# Designing a minibinder for a Thermoplasma PPC domain protein

The target is a PPC domain-containing protein from Thermoplasma.

Target sequence: MYSKIEGSIITARFDKETDFFTDLVDLCNKYEVKSGTVLWAIGMLKEFQIGYWNGNDYEKETFRERLELVSLHGSIAENDPRFHIHAAGARGNHGIVGGHLFSAKVDPLVEIQIMKITGFSMSRELDNSDGLYKLVIK

Starting minibinder: VVDLPKLKRMSKDAFRANEANERGQGGRDTEETKGLSKKEKKALLKRKFAAFLKRRLAAAEAQ

Predicted starting complex, target first:
Amino acid sequence: MYSKIEGSIITARFDKETDFFTDLVDLCNKYEVKSGTVLWAIGMLKEFQIGYWNGNDYEKETFRERLELVSLHGSIAENDPRFHIHAAGARGNHGIVGGHLFSAKVDPLVEIQIMKITGFSMSRELDNSDGLYKLVIK
Amino acid sequence: VVDLPKLKRMSKDAFRANEANERGQGGRDTEETKGLSKKEKKALLKRKFAAFLKRRLAAAEAQ
Repeated sequence: MYSKIEGSIITARFDKETDFFTDLVDLCNKYEVKSGTVLWAIGMLKEFQIGYWNGNDYEKETFRERLELVSLHGSIAENDPRFHIHAAGARGNHGIVGGHLFSAKVDPLVEIQIMKITGFSMSRELDNSDGLYKLVIK
Repeated sequence: VVDLPKLKRMSKDAFRANEANERGQGGRDTEETKGLSKKEKKALLKRKFAAFLKRRLAAAEAQ
């Protein structure tokens, strides 16, 4: 992993065969990001596990081939679930698949930019009415 | 030389975040944890963390 910071903006490259979320945790911990934004990521992911919330549960699917990242962004909170990330990837036929990102492996690389937030904090609180963790801003 | 105490601390954070990711934004049990007692869930997580840490240590030693 290679990274630099300028003000609140952190740019990194994730390397081949690493776990995307493990790298993201390591990046956030390196720069002490407790609250933040995943602004964008580009590159390719494989073993791309996405889901769709049907009101009761996630309907998950894994795409094993390498996908070109069209979109990846989300929020970083202080507590679990720490990351809320949606992503879209293009297949070799240019068809797009996307949803809530659960896991992925980097191949051949990912470039990512995150923003560190210090002026307020973000956390997750379980709402028992629908069983979802909701964003709380303090 | 691998700093084992530091690697273990970093691995706890990554493991916790990865386990939470399996649920997405949902608070319901996974298929793996469905029907398990609190004690059984703790034992399962202990085994999973040991495996996760072993993989991280192997990757760090291969550098």

All structures and binding outcomes here are a model's predictions, computed rather than measured.

## The loop and the second helix

Trial 1 makes G26A/R56V. The binder's loop residue Gly26 grazes the target's Tyr58, Gly131, Leu132 and Tyr133, while Arg56, in the second helix, forms a salt bridge with the target's Asp26. The pair is predicted to be harmful. Ala26 reaches the target's Trp53, but Val56 makes no lasting contact, and the binder's Ala14 loses touch with the target's Val25. The missing bridge may be responsible, as may the loss of glycine's flexibility.

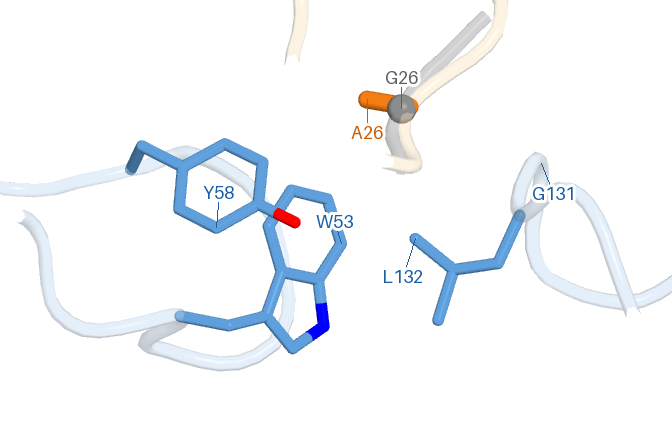
G26A near the target's Trp53, Tyr58, Gly131 and Leu132, with the old side chain gray, the new one orange and target residues blue. Throughout, dashed lines are the polar contacts of just the one model drawn; the description keeps to bonds found in a majority of the models.

Trial 2 tries R56K alone, replacing the arginine paired with the target's Asp26. The variant is less likely to bind, by the model, and has no reliable placement. Lysine keeps the charge, so arginine's longer reach and broad hydrogen-bonding tip probably matter.

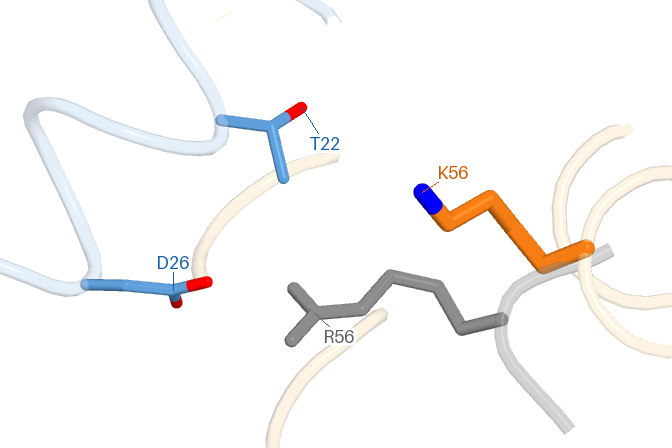
R56K beside the target's Thr22 and Asp26.

## The first helix and its neighbors

Trial 3 combines N21D/Q25S. Asn21, in the first helix, rests against the target's Phe21. Gln25, in the loop, lies against the target's His84 and His100 and hydrogen-bonds with Tyr58, Phe83 and Tyr133. The calculation strongly disfavors the pair and settles on no clear complex. Aspartate may put an unpaired charge beside an aromatic ring, and serine may leave empty space.

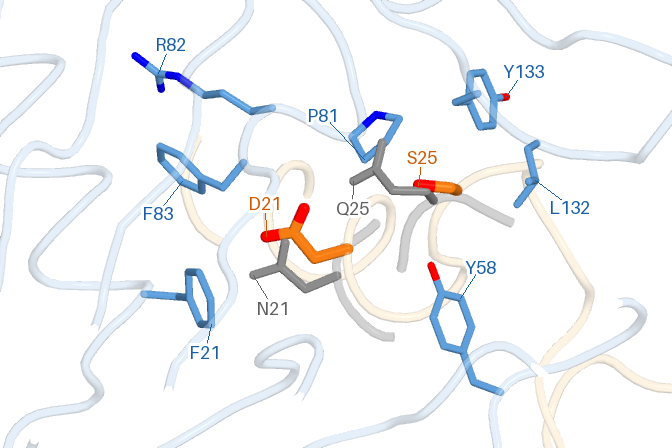
N21D/Q25S laid onto the parent's pose, near the target's Phe21, Tyr58, Phe83 and Tyr133.

Trial 4 makes A17S/E22Q in the first helix. Ala17 brushes the target's Val25, Asp80 and Phe83, and the backbone of Glu22 hydrogen-bonds to the target's Lys60. The result is superior by the score and becomes the parent sequence. Ser17 also skims the target's Arg82, and Gln22 keeps the backbone bond. The binder's Asn18 gains a hydrogen bond to the target's Asp19, while its Arg16 no longer sits close to the like-charged Arg82. These adjustments may explain the gain, though neither change is tested alone.

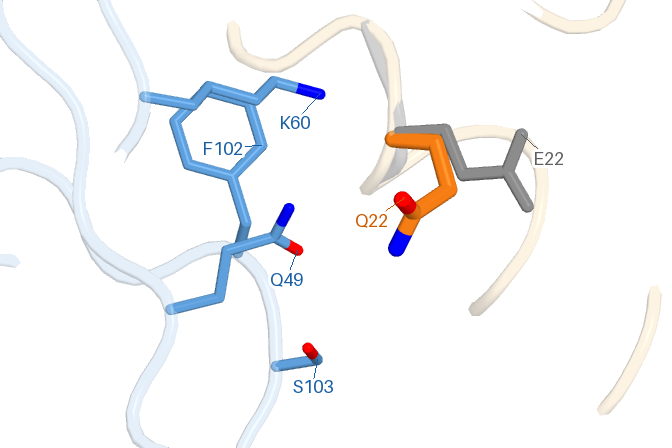
E22Q among the target's Gln49, Lys60, Phe102 and Ser103.

Trial 5 brings D13G/R23V/R56A. Asp13 hydrogen-bonds to the target's Asn29 and now pairs with its Arg82. Arg23 lightly contacts the target's Tyr58 and Phe102, and Arg56 lies against its Thr22 while bridging to Asp26. The set is predicted to be very harmful, with no dependable binding position. Removing charge pairs from both helices is a likely cause, and glycine may also loosen the first helix.

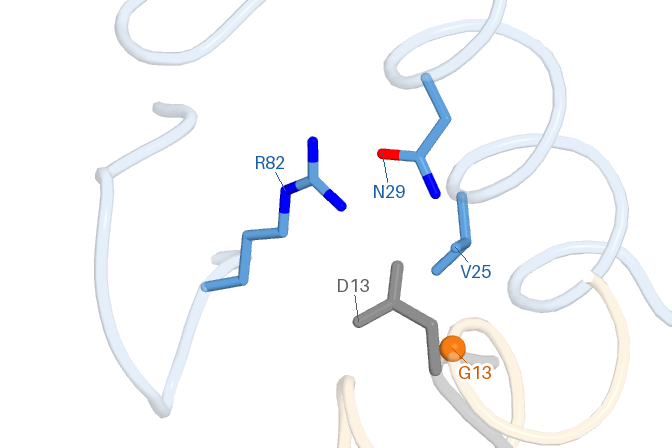
D13G laid onto the parent's pose, near the target's Val25, Asn29 and Arg82.

In trial 6, A14Q/N18S alters residues one helical turn apart. Ala14 nestles against the target's Val25, and Asn18 hydrogen-bonds to its Asp19 and Thr22. By the model, this variant is far less likely to bind, and its placement is uncertain. Glutamine may be too large for alanine's space, and serine too short for asparagine's partners.

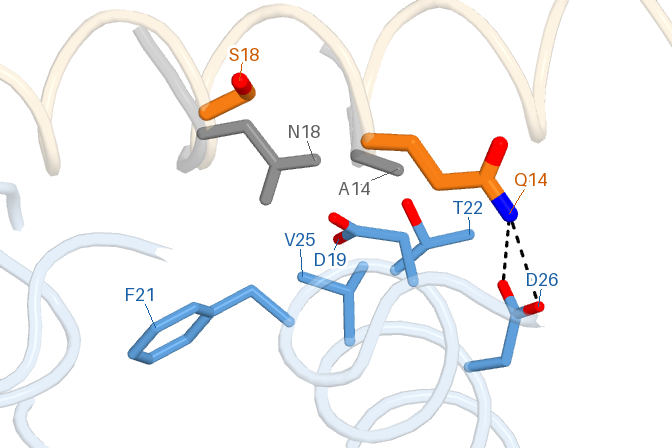
A14Q/N18S facing the target's Asp19, Thr22 and Val25.

Trial 7 introduces M10K/D13K. Met10 only skims the target's Asp26, whereas Asp13 engages its Asn29 and Arg82. The variant is far inferior by the score, and the model cannot place it with confidence. Reversing the charge at binder position 13 plausibly turns attraction to Arg82 into repulsion, although M10K could contribute.

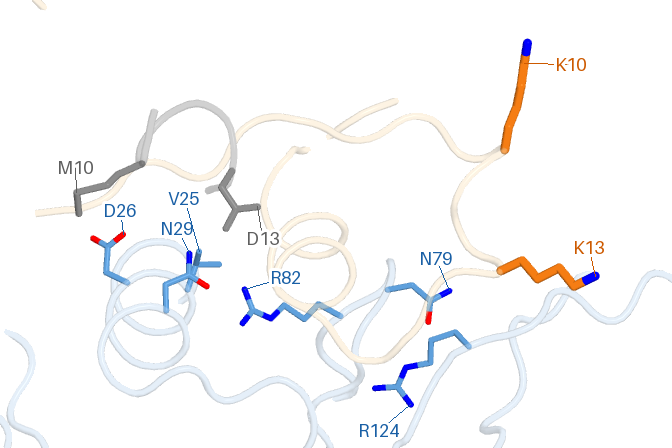
M10K/D13K laid onto the parent's pose, near the target's Asp26, Asn29 and Arg82.

## Contacts along the first helix and loop

Trial 8 pairs A14I/Q25E. Ala14 touches the target's Val25, while Gln25 meets its His84 and His100 and makes backbone hydrogen bonds with Tyr58 and Tyr133. The pair is heavily disfavored by the calculation, which yields no trustworthy complex. Branched isoleucine may crowd the helix contact, and glutamate may be costly to shield from water among those rings.

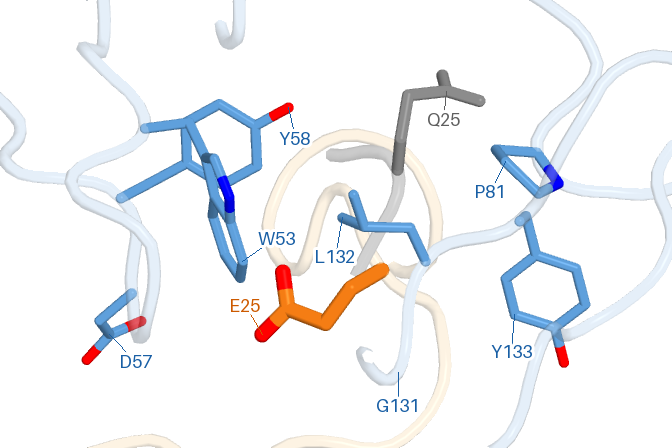
Q25E near the target's Tyr58, Pro81, Leu132 and Tyr133.

Trial 9 replaces arginines across the binder with R16E/R28N/R56I. Arg16 pairs with the target's Asp80, Arg28 hydrogen-bonds to the backbone of its Asn56, and Arg56 contacts its Thr22 and Asp26. The model rates binding as much less likely and leaves the docking unresolved. Neither glutamate nor isoleucine can form a salt bridge with an aspartate, and Glu16 would probably repel Asp80.

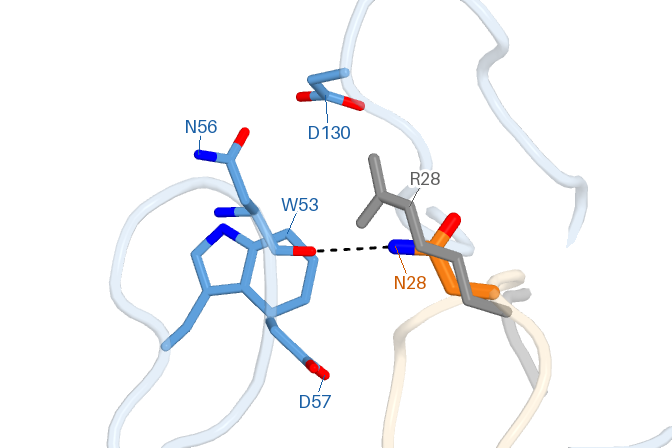
R28N near the target's Trp53, Asn56, Asp57 and Asp130.

Trial 10 tests A14W by itself, at the alanine facing the target's Val25. The change is predicted to be severely harmful, and no convincing arrangement emerges. Tryptophan is hydrophobic like valine, but the gap between the two helices here appears far too narrow for it.

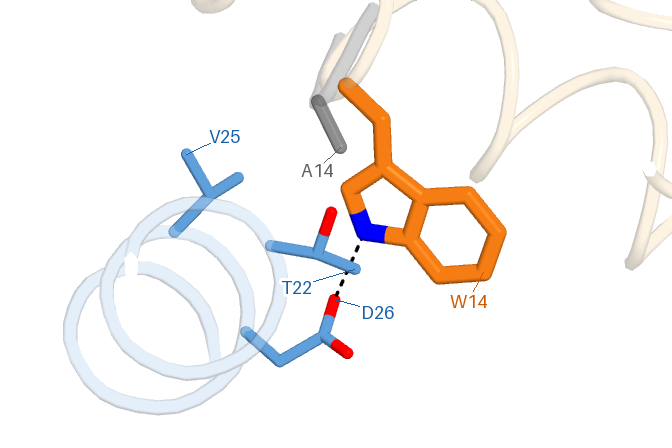
A14W opposite the target's Thr22, Val25 and Asp26.

Trial 11 makes K12R/S17P/Q25R. Lys12 has no regular partner, Ser17 grazes the target's Val25, Asp80, Arg82 and Phe83, and Gln25 sits by its His84 and His100, bonded to Tyr58 and Tyr133. By the score, the variant is greatly inferior, and its position on the target is unclear. Proline could kink the first helix, and a long, charged arginine may not fit glutamine's site.

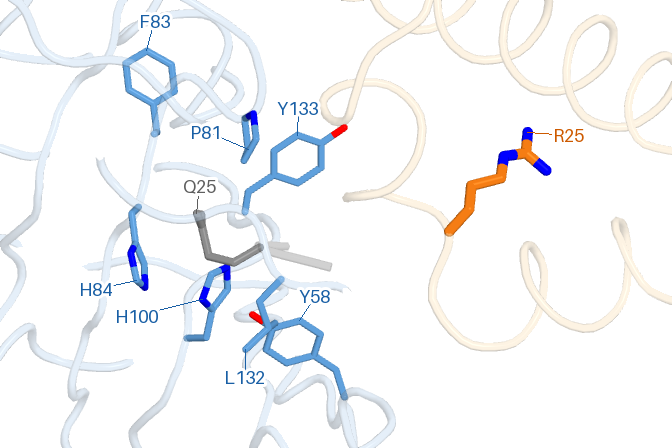
Q25R laid onto the parent's pose, among the target's Tyr58, His84, His100 and Tyr133.

Trial 12 tries V2I/Q25I/A59Q. Val2, near the binder's N-terminus, and Ala59, in its second helix, make no consistent target contact. Gln25 still meets the target's Tyr58, His84, His100 and Tyr133. The calculation favors this set, which becomes the parent sequence.

Ile25 keeps the backbone bonds and the contact with His84, though not with His100. Ile2 stays unengaged, while Gln59 hydrogen-bonds to the backbone of the target's Glu17. The binder's Asn21 and Gln22 gain bonds to the backbone of the target's Phe102, and its Gly27 loses one to Gly131. A compact hydrophobic side chain may suit the ring-lined site, but the new hydrogen bonds could equally explain the gain.

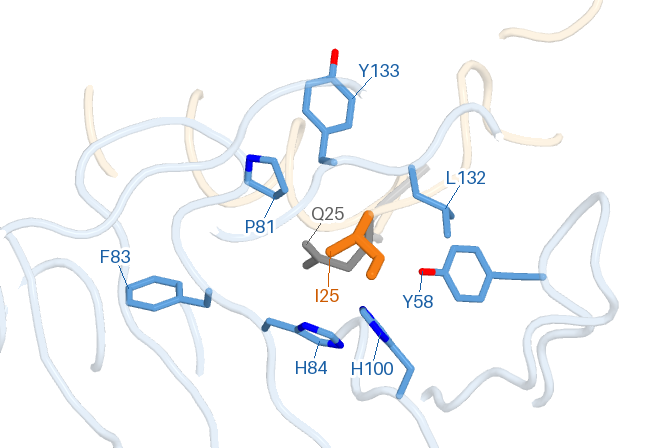
Q25I among the target's Tyr58, Phe83, His84, His100 and Tyr133.

Trial 13 makes R28V in the loop, where Arg28 no longer holds a steady contact. The variant is more likely to bind, by the model, and takes over as the parent sequence. Val28 leans on the target's Trp53. Nearby, the binder's Ile25 settles against the target's Tyr133 and the backbone of Gly26 bonds to Tyr58; farther off, Arg16 fits against the target's Asp80. Trading a flexible, unpaired side chain for a small hydrophobic one beside tryptophan probably helps seat the loop.

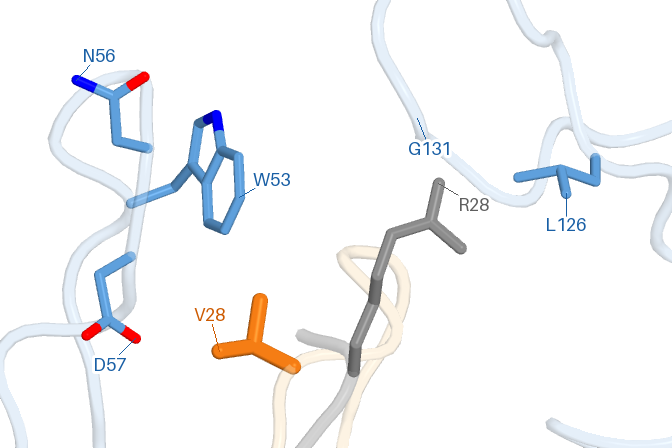
R28V beside the target's Trp53, Asn56 and Asp57.

## The rim and the end of the first helix

Trial 14 makes A51K at a second-helix position with no steady target contact. The change is predicted to be harmless, with no clear gain, and the parent sequence stays. Lys51 finds no partner either, so it presumably faces solvent.

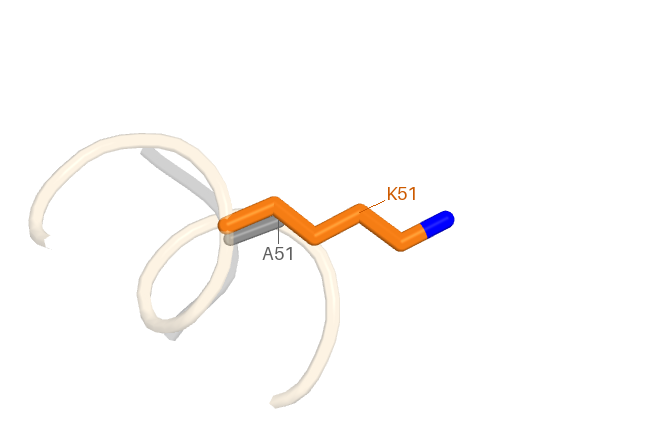
A51K, with no target residue close enough to be drawn.

Trial 15 combines D29E/K41R/E61K. None of the old residues, Asp29 in the loop or Lys41 and Glu61 in the second helix, holds on to the target. The variant is about level by the score and is not kept. The replacements also stay unengaged. A salt bridge from the binder's Lys34 to the target's Asp57 disappears, suggesting that it contributes little.

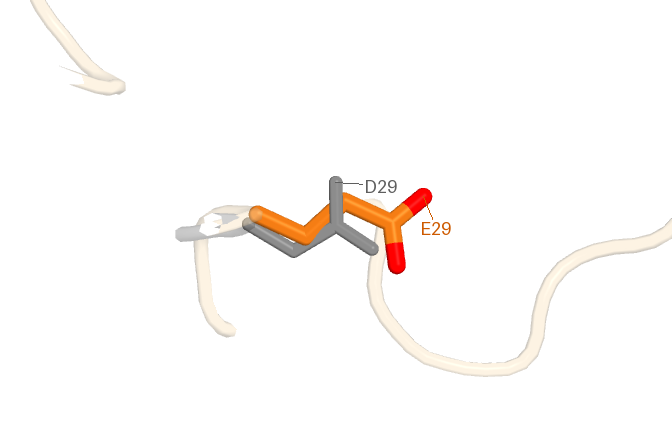
D29E, with no target residue near enough to show.

Trial 16 tries Q22M/D29E/T33F. Gln22 hydrogen-bonds through its backbone to the target's Lys60 and also bonds to the backbone of Phe102, while the loop's Asp29 and Thr33 have no lasting partners. The set is predicted to be helpful and becomes the parent sequence.

Met22 keeps the Lys60 bond and lies against Phe102. The Lys34 bridge again disappears, and Arg16 loses its close fit against the target's Asp80, though their salt bridge remains. Since Glu29 and Phe33 make no steady contact, methionine meeting an aromatic ring is the likeliest explanation, but it is not isolated.

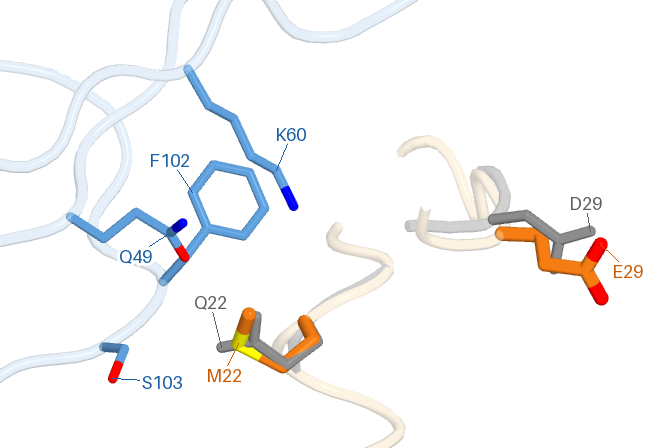
Q22M/D29E, with the target's Gln49, Lys60, Phe102 and Ser103.

## The first helix and the loop's aromatic site

Trial 17 makes A14K, again at the alanine against the target's Val25. The calculation strongly disfavors it and finds no secure placement. Lysine is flexible and there are target aspartates nearby, yet it fares like tryptophan, which points to a shortage of room.

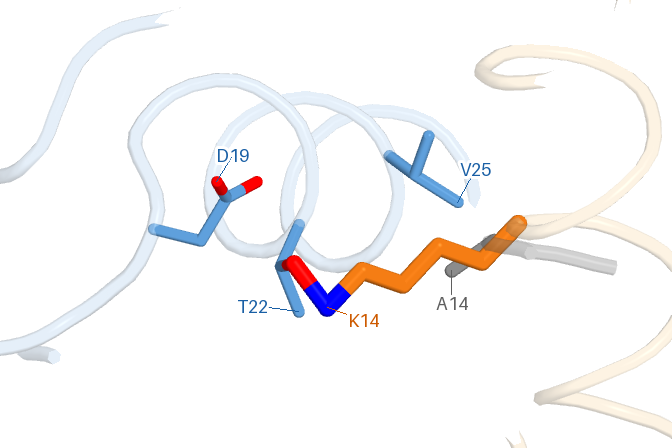
A14K near the target's Asp19, Thr22 and Val25.

Trial 18 combines M22Q/I25H/K41R. Met22 contacts the target's Lys60 and Phe102. Ile25 lies against its His84, Arg124 and Tyr133, with backbone bonds to Tyr58 and Tyr133, while Lys41 has no partner. The variant is inferior by the score. Gln22 trades the hydrophobic contact with Phe102 for a hydrogen bond, and Arg41 stays free. His25 adds contacts with the target's Pro81 and His100 and another bond to Tyr133's backbone. Those additions do not explain the decline, which may reflect lost hydrophobic character at either site.

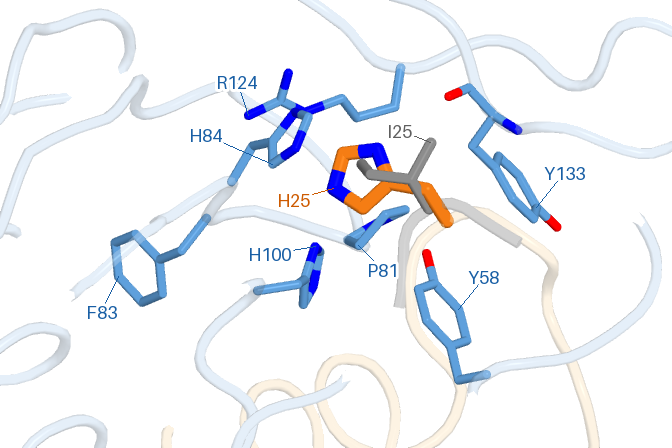
I25H among the target's Pro81, His84, His100, Arg124 and Tyr133.

Trial 19 makes S17H/N21Q. Ser17 lightly touches the target's Val25, Asp80, Arg82 and Phe83, and Asn21 rests on its Phe21 while bonding to the backbone of Phe102. By the model, the variant is less likely to bind. His17 presses against Val25 and Arg82 and hydrogen-bonds to Asp80 and Arg82. Gln21 touches Phe21 and Phe83, and its backbone partner switches to Phe83. Meanwhile, the binder's Asn18 loses its bond to the target's Asp19. The larger side chains may nudge the helix out of position despite their added contacts.

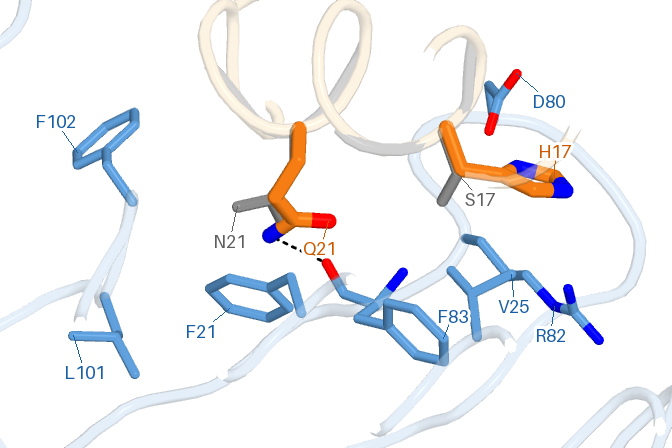
S17H/N21Q near the target's Phe21, Val25, Asp80, Arg82 and Phe83.

## The whole interface

The best design comes from trial 16 and carries V2I/A17S/E22M/Q25I/R28V/D29E/T33F/A59Q. It is far superior to the starting design by the score, and its interface is predicted with confidence.

Final minibinder: VIDLPKLKRMSKDAFRSNEANMRGIGGVETEEFKGLSKKEKKALLKRKFAAFLKRRLAQAEAQ

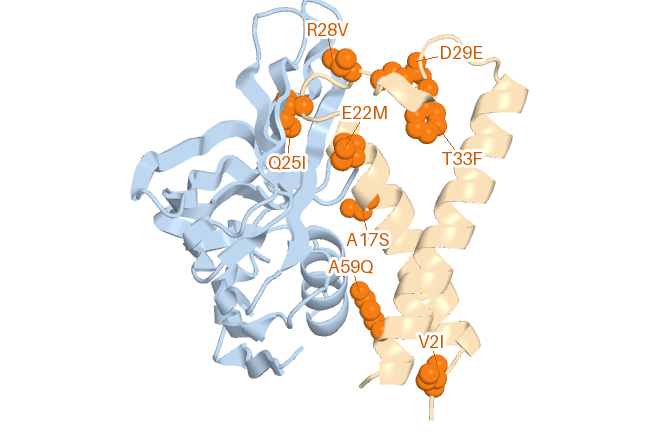
The final complex, with the target pale blue, the binder pale orange and side chains that differ from the start as orange spheres.

Along the binder's first helix, the predictions favor complementary charges: Asp13 opposite the target's Arg82 and Asn29, and Arg16 opposite its Asp80. They also favor small side chains, most clearly Ala14 against the target's Val25 and more tentatively Ser17. The binder's Asn18 supplies hydrogen bonds to the target's Asp19 and Thr22, and its Asn21 meets Phe21 and the backbone of Phe102.

Around the loop, the favored designs set nonpolar side chains against the target's rings: Met22 on Phe102, Ile25 by His84 and Tyr133, and Val28 on Trp53. Only the valine's predicted benefit is shown by a lone change. Backbone bonds to the target's Tyr58, Lys60 and Tyr133 run beside these contacts. In the second helix, the predictions favor Arg56 for the target's Asp26, even over lysine, with the binder's Phe52 against the target's Thr22 and its Gln59 reaching the backbone of Glu17.

The calculation argues most directly against bulk at binder position 14 and against replacing Arg56. Combined changes also caution against reversing the charge at binder position 13 or 16, putting proline at 17, or placing serine or a charged residue at 25. Added contacts alone do not ensure better predicted binding, and the favored designs are those whose side chains appear to suit both the space and the chemistry of their site.